The target is a fibrinogen C-terminal domain-containing protein from Mollusca.

Target sequence: MLTSQGHYMLRIDMEDFENNQKYALYDNFSVGSESSDYILSVSGYSGDAGDSMAYHNGQKFSTKDKKNDKWDGECAVEFKGAWWYNACHYSNLNGLYLKGNHDSFADGVIWETWKGYFYSLKETTMIHDDPESLDR

Starting binder: NLLARRIAALERIERILMDVMVGLNRFARRVKDDSGGVRKTLREMRDFADESKRQIRSEVERLEELAAQ

All structures and binding effects here are computed, not measured.

## Candidate 1: K53N

The K53N variant is predicted to bind far less tightly than the parent, the best design so far. Binder K53 on helix 2 hydrogen-bonds to target Y90 and Y117, and the variant has no reliable placement. Asparagine is probably too short to reach both tyrosines.

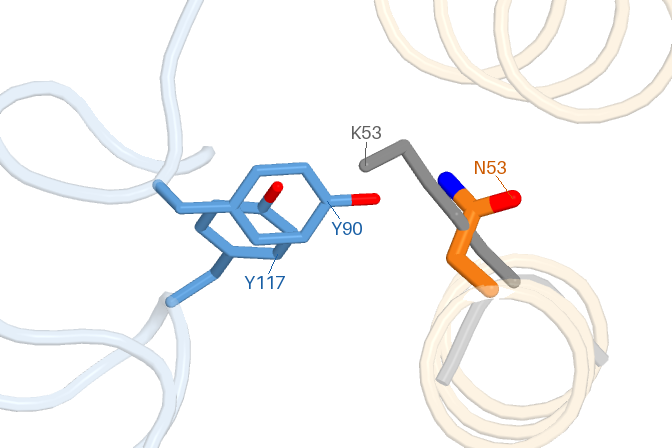
K53N overlaid on the parent's pose near Y90 and Y117, with the old side chain gray, the new orange and target residues blue. Each close-up shows one of several predicted models, with close polar atoms joined by dashes; some don't hold up in repeat predictions, and the text doesn't count them.

## Candidate 2: R29K/S58R

Under R29K/S58R, predicted binding is essentially unaffected. Neither position holds a lasting contact before or after. Binder M18 gains packing on target W71, but binder E14 loses target Y90, and binder K53 its hydrogen bond to target Y117. The parent stays.

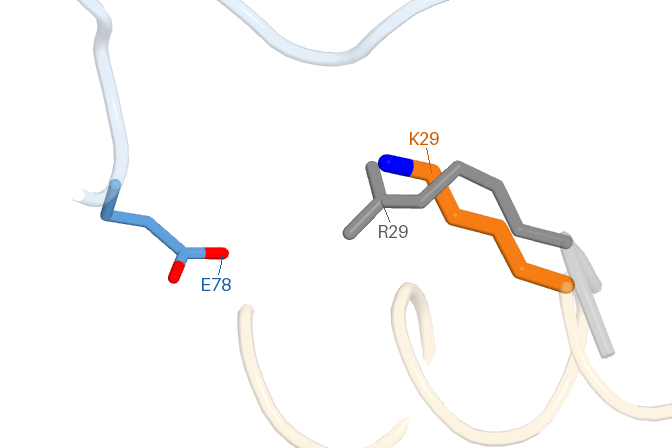
R29K with target E78.

## Candidate 3: M18Y/R26K

The computed effect of M18Y/R26K is a reduction in binding. On the parent's helix 1, M18 packs against target F79 and F105, and R26 forms a salt bridge with target E78. The variant's pose is uncertain. Tyrosine may crowd the aromatics, or lysine may pair less well.

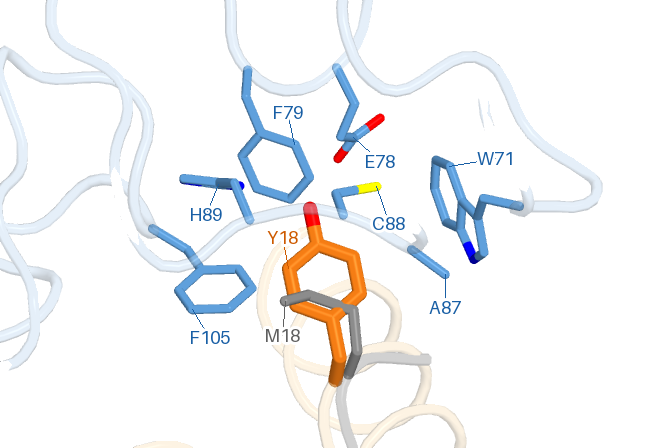
M18Y overlaid on the parent's pose, with target residues including F79 and F105.

## Candidate 4: M21T/R54D

With M21T/R54D, the modelled complex is far weaker. The parent's M21 rests on target F105 and F118, and its R54 on target E112. No dependable pose emerges. Threonine offers less hydrophobic reach and aspartate could repel E112, so either may be responsible.

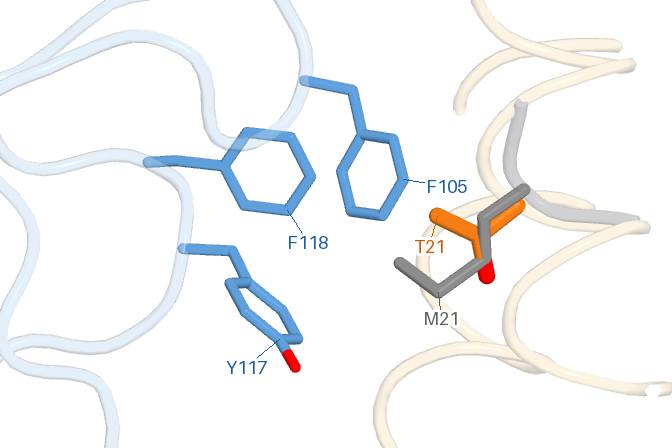
M21T overlaid on the parent's pose beside target F105, Y117 and F118.

## Candidate 5: E14Q/M18L

Under E14Q/M18L, expected binding is far worse. Binder E14 packs against and hydrogen-bonds to target Y90. Glutamine removes its charge, while branched leucine may fit the target's aromatics less well than flexible M18. Without a trustworthy pose, these remain guesses.

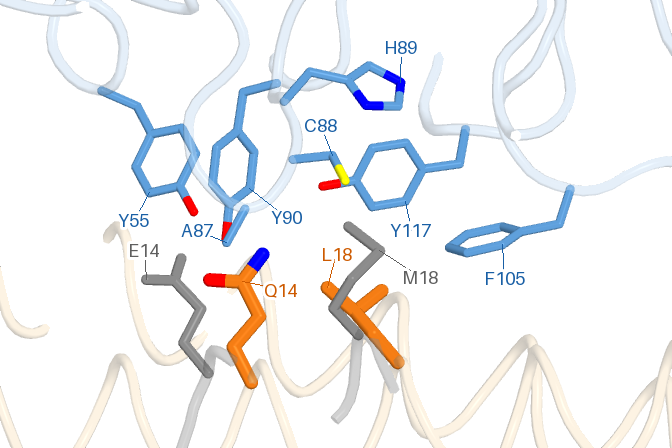
E14Q/M18L overlaid on the parent's pose, with target residues including Y90 and F105.

## Candidate 6: R54K/R57Q

The predicted effect of R54K/R57Q is weaker binding. The parent's R54 and R57 lie against target E112 and Y90, respectively, and the variant cannot be placed confidently. Both swaps remove a flat guanidinium group, which may make a useful packing surface.

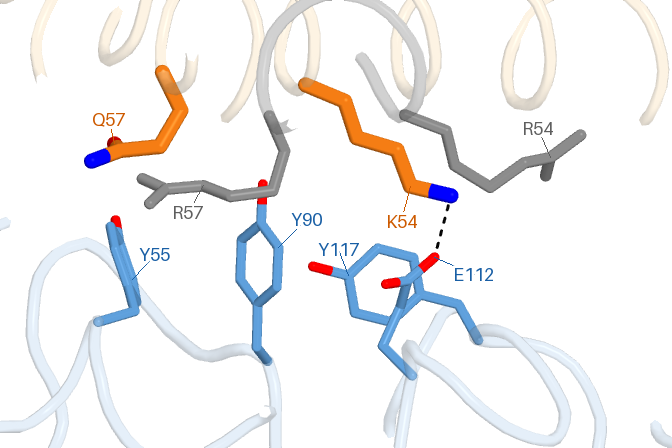
R54K/R57Q with target Y55, Y90, E112 and Y117.

## Candidate 7: N25I/R46Y

The N25I/R46Y variant is expected to bind far less tightly. Binder N25 sits against target F105, while binder R46 packs on target F118 and hydrogen-bonds to the backbone of target D103. The new pose is unreliable, and either replacement's shape could be a poor fit.

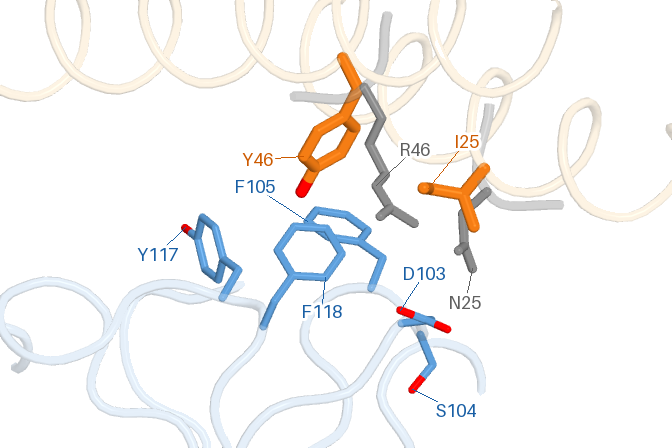
N25I/R46Y with target residues including D103, F105 and F118.

## Candidate 8: D50A/R54H

Under D50A/R54H, computed binding is far better. Binder D50 sits near the like charge of target E112, whereas alanine merely grazes target Y117 and F118. Binder H54 keeps arginine's packing on E112 and adds a hydrogen bond to it.

Elsewhere, binder R15 gains a hydrogen bond to the target's K70 backbone, binder M18 packs on target A87, and binder R43 forms a salt bridge with target D103. Relieved repulsion and the new bonds plausibly help, though neither swap is tested alone. This becomes the parent.

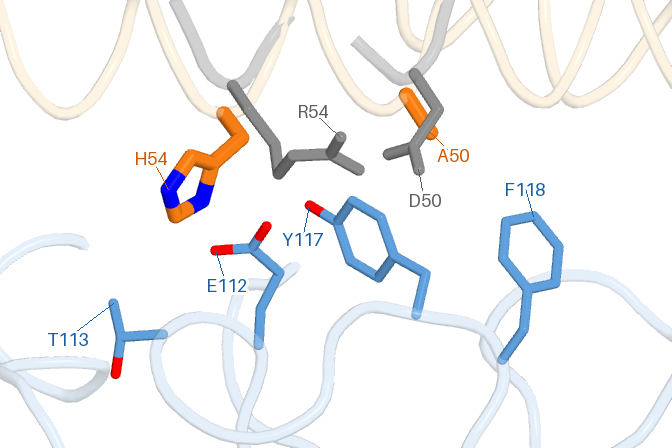
D50A/R54H with target E112, T113, Y117 and F118.

## Candidate 9: M18Q

The modelled effect of M18Q is a large loss of binding. The parent's M18 nestles among target F79, A87, C88 and F105, and the variant has no credible pose. Glutamine is similar in length, so its polar amide probably suits this hydrophobic pocket poorly.

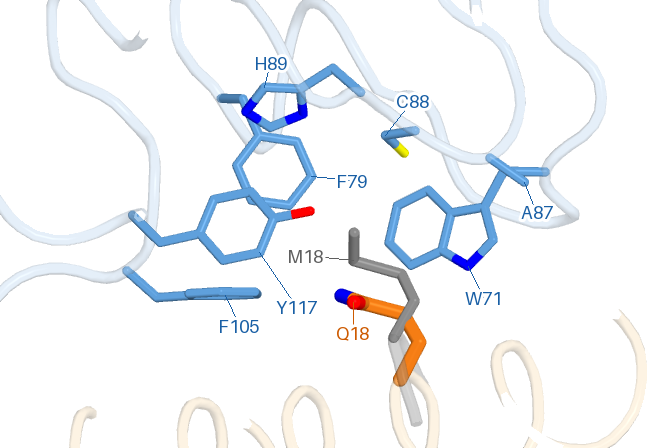
M18Q overlaid on the parent's pose, with target residues including F79, A87, C88 and F105.

## Candidate 10: S58R

The S58R variant is predicted to bind more tightly. Serine makes no lasting contact, while arginine reaches from helix 2 to brush target D51, E112 and T113. Attraction to the two acids is a likely reason. The neutral result in candidate 2 may reflect its different parent or the accompanying R29K. S58R carries forward.

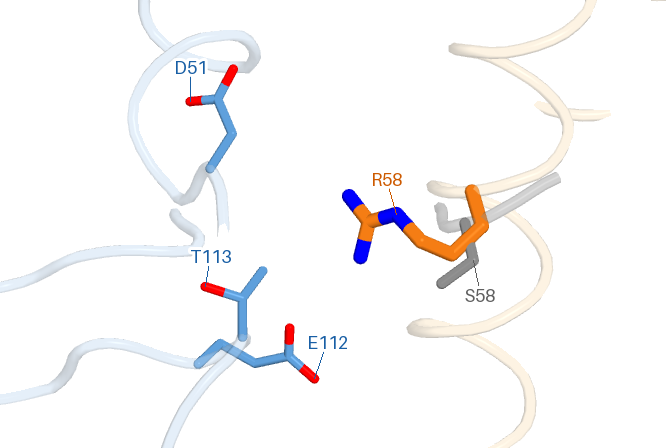
S58R with target D51, E112 and T113.

## Candidate 11: D19S

Under D19S, predicted binding is worse. Both aspartate and serine hydrogen-bond from helix 1 to target W71, so the contacts don't explain the drop. A charged acceptor may simply make the stronger bond.

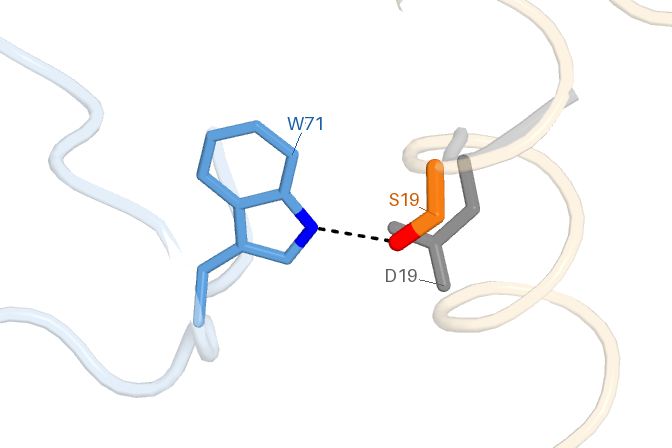
D19S with target W71.

## Candidate 12: R29K/D47N

The computed effect of R29K/D47N on binding is about neutral. Binder K29 avoids arginine's close approach to positively charged target K80, and binder N47 packs on target F118, which aspartate only skims. Binder R46 also picks up target F105. These apparent gains bring no clear benefit, so the parent stays.

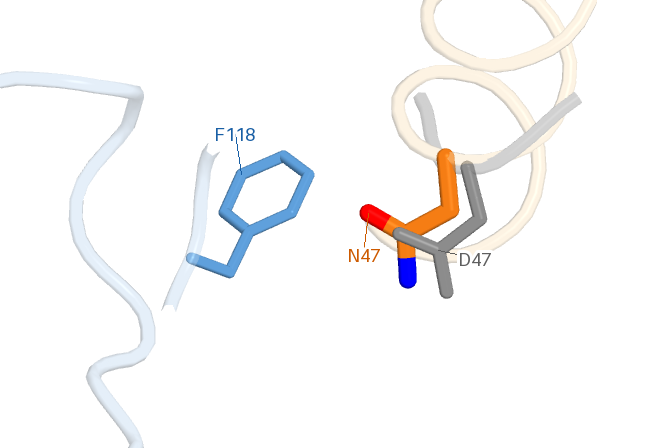
D47N with target F118.

## Candidate 13: F27A

The F27A variant is expected to bind less tightly. Neither side chain steadily touches the target, yet binder M18 loses its packing on target C88. Binder F27 may support the helices and so position the binding face indirectly.

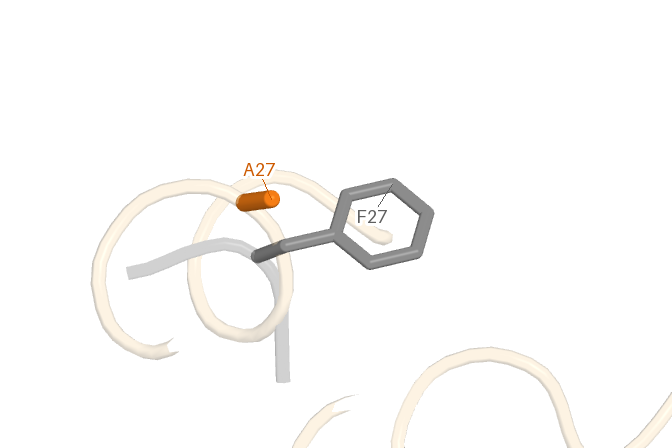
F27A, with no target residue near enough to draw.

## Candidate 14: D19S/R29K

Under D19S/R29K, modelled binding is far worse. Binder S19 still hydrogen-bonds to target W71, binder K29 stays clear of target K80, and binder R46 gains packing on target F105. The loss exceeds that of D19S alone, for no reason evident in the contacts.

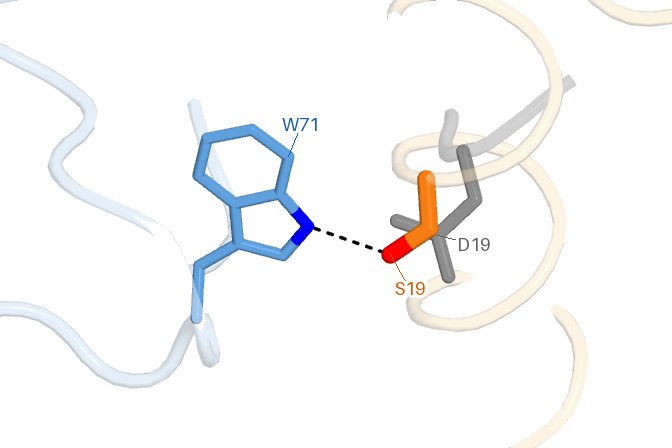
The D19S swap of this pair, with target W71.

## Candidate 15: R46M/D47P

The predicted effect of R46M/D47P is an improvement in binding. On helix 2, M46 gives up arginine's hydrogen bond to the target's D103 backbone but keeps the packing on target F118. Binder P47, like aspartate, only skims that ring. Less charge beside an aromatic may help, or proline may adjust the helix. Both swaps carry forward.

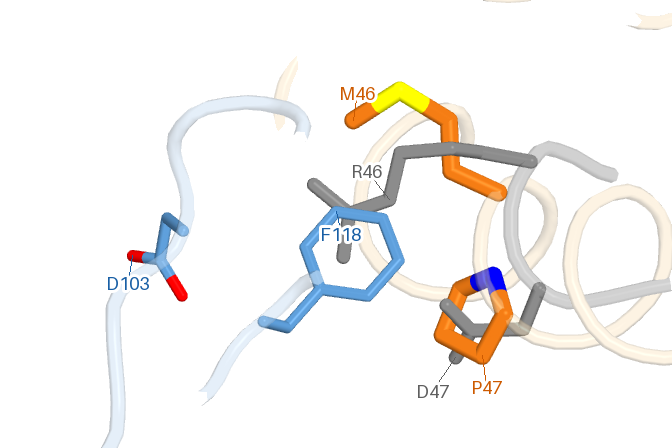
R46M/D47P with target D103 and F118.

## Candidate 16: D19S/K53A

The D19S/K53A variant is predicted to bind far less tightly. Binder S19 retains the bond to target W71. Binder K53 packs on and hydrogen-bonds to target Y90 and Y117, whereas alanine manages only a backbone hydrogen bond with Y90.

New packing by binder V22 on target F79 and binder A50 on target Y117 doesn't compensate. Losing lysine probably matters, though D19S is costly by itself.

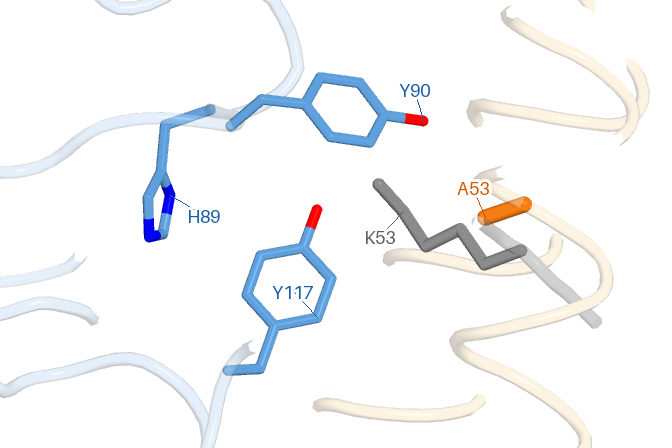
K53A with target H89, Y90 and Y117.

## Candidate 17: D19S/M46R

Under D19S/M46R, expected binding is far worse. The parent's D19 bonds to target W71 and its M46 packs on target F118, but the variant's placement is uncertain. With D19S present, the cost of restoring arginine cannot be separated out.

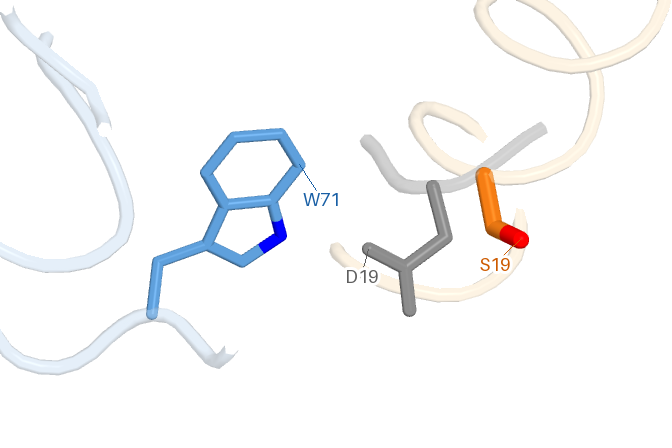
D19S overlaid on the parent's pose beside target W71.

## Candidate 18: K53A/Q55R

The computed effect of K53A/Q55R is a large reduction in binding, with no reliable pose. The parent's Q55 has no lasting target contact, so removing K53's grip on target Y90 and Y117 is the likelier cause, consistent with K53N.

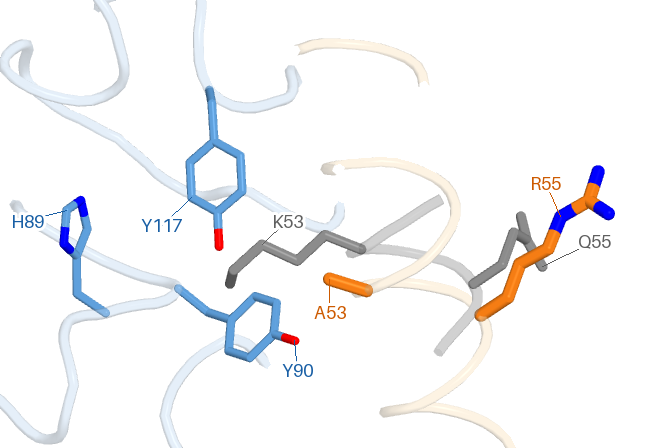
K53A/Q55R with target H89, Y90 and Y117.

## The resulting design

The best design is candidate 15, carrying R46M/D47P/D50A/R54H/S58R. It has a confidently modelled interface and is predicted to bind far better than the start.

Final binder: NLLARRIAALERIERILMDVMVGLNRFARRVKDDSGGVRKTLREMMPFAAESKHQIRREVERLEELAAQ

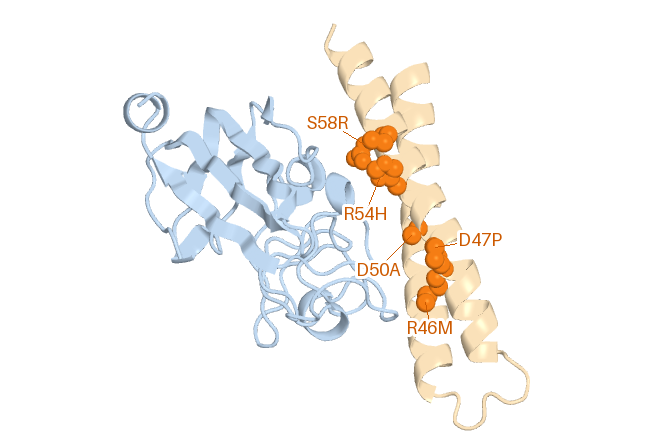
The whole final complex, with the target pale blue, the binder pale orange and changed side chains as orange spheres.

## What this target wants

On binder helix 1, the predictions favor hydrophobic side chains against the target's aromatics: M18 at F79 and F105, M21 at F105, and V22 at W71 and F105. Polar partners surround them, with E14 bonding to target Y90, D19 to target W71, N25 to the target's F105 backbone and R26 to target E78. Of these, only positions 18 and 19 are tested singly.

On helix 2, they favor long, positive K53 at target Y90 and Y117, R57 against target Y55 and Y90, and nonpolar M46 on target F118. The target's acids suit donors and positive charges: R43 pairs with D103, while H54 and R58 end up with a hydrogen bond and a salt bridge to E112. Small, neutral A50 fits alongside.

The predictions argue against shortening binder K53, putting a polar residue at 18, trading D19 for serine, trimming F27 and, more tentatively, placing acids near target E112.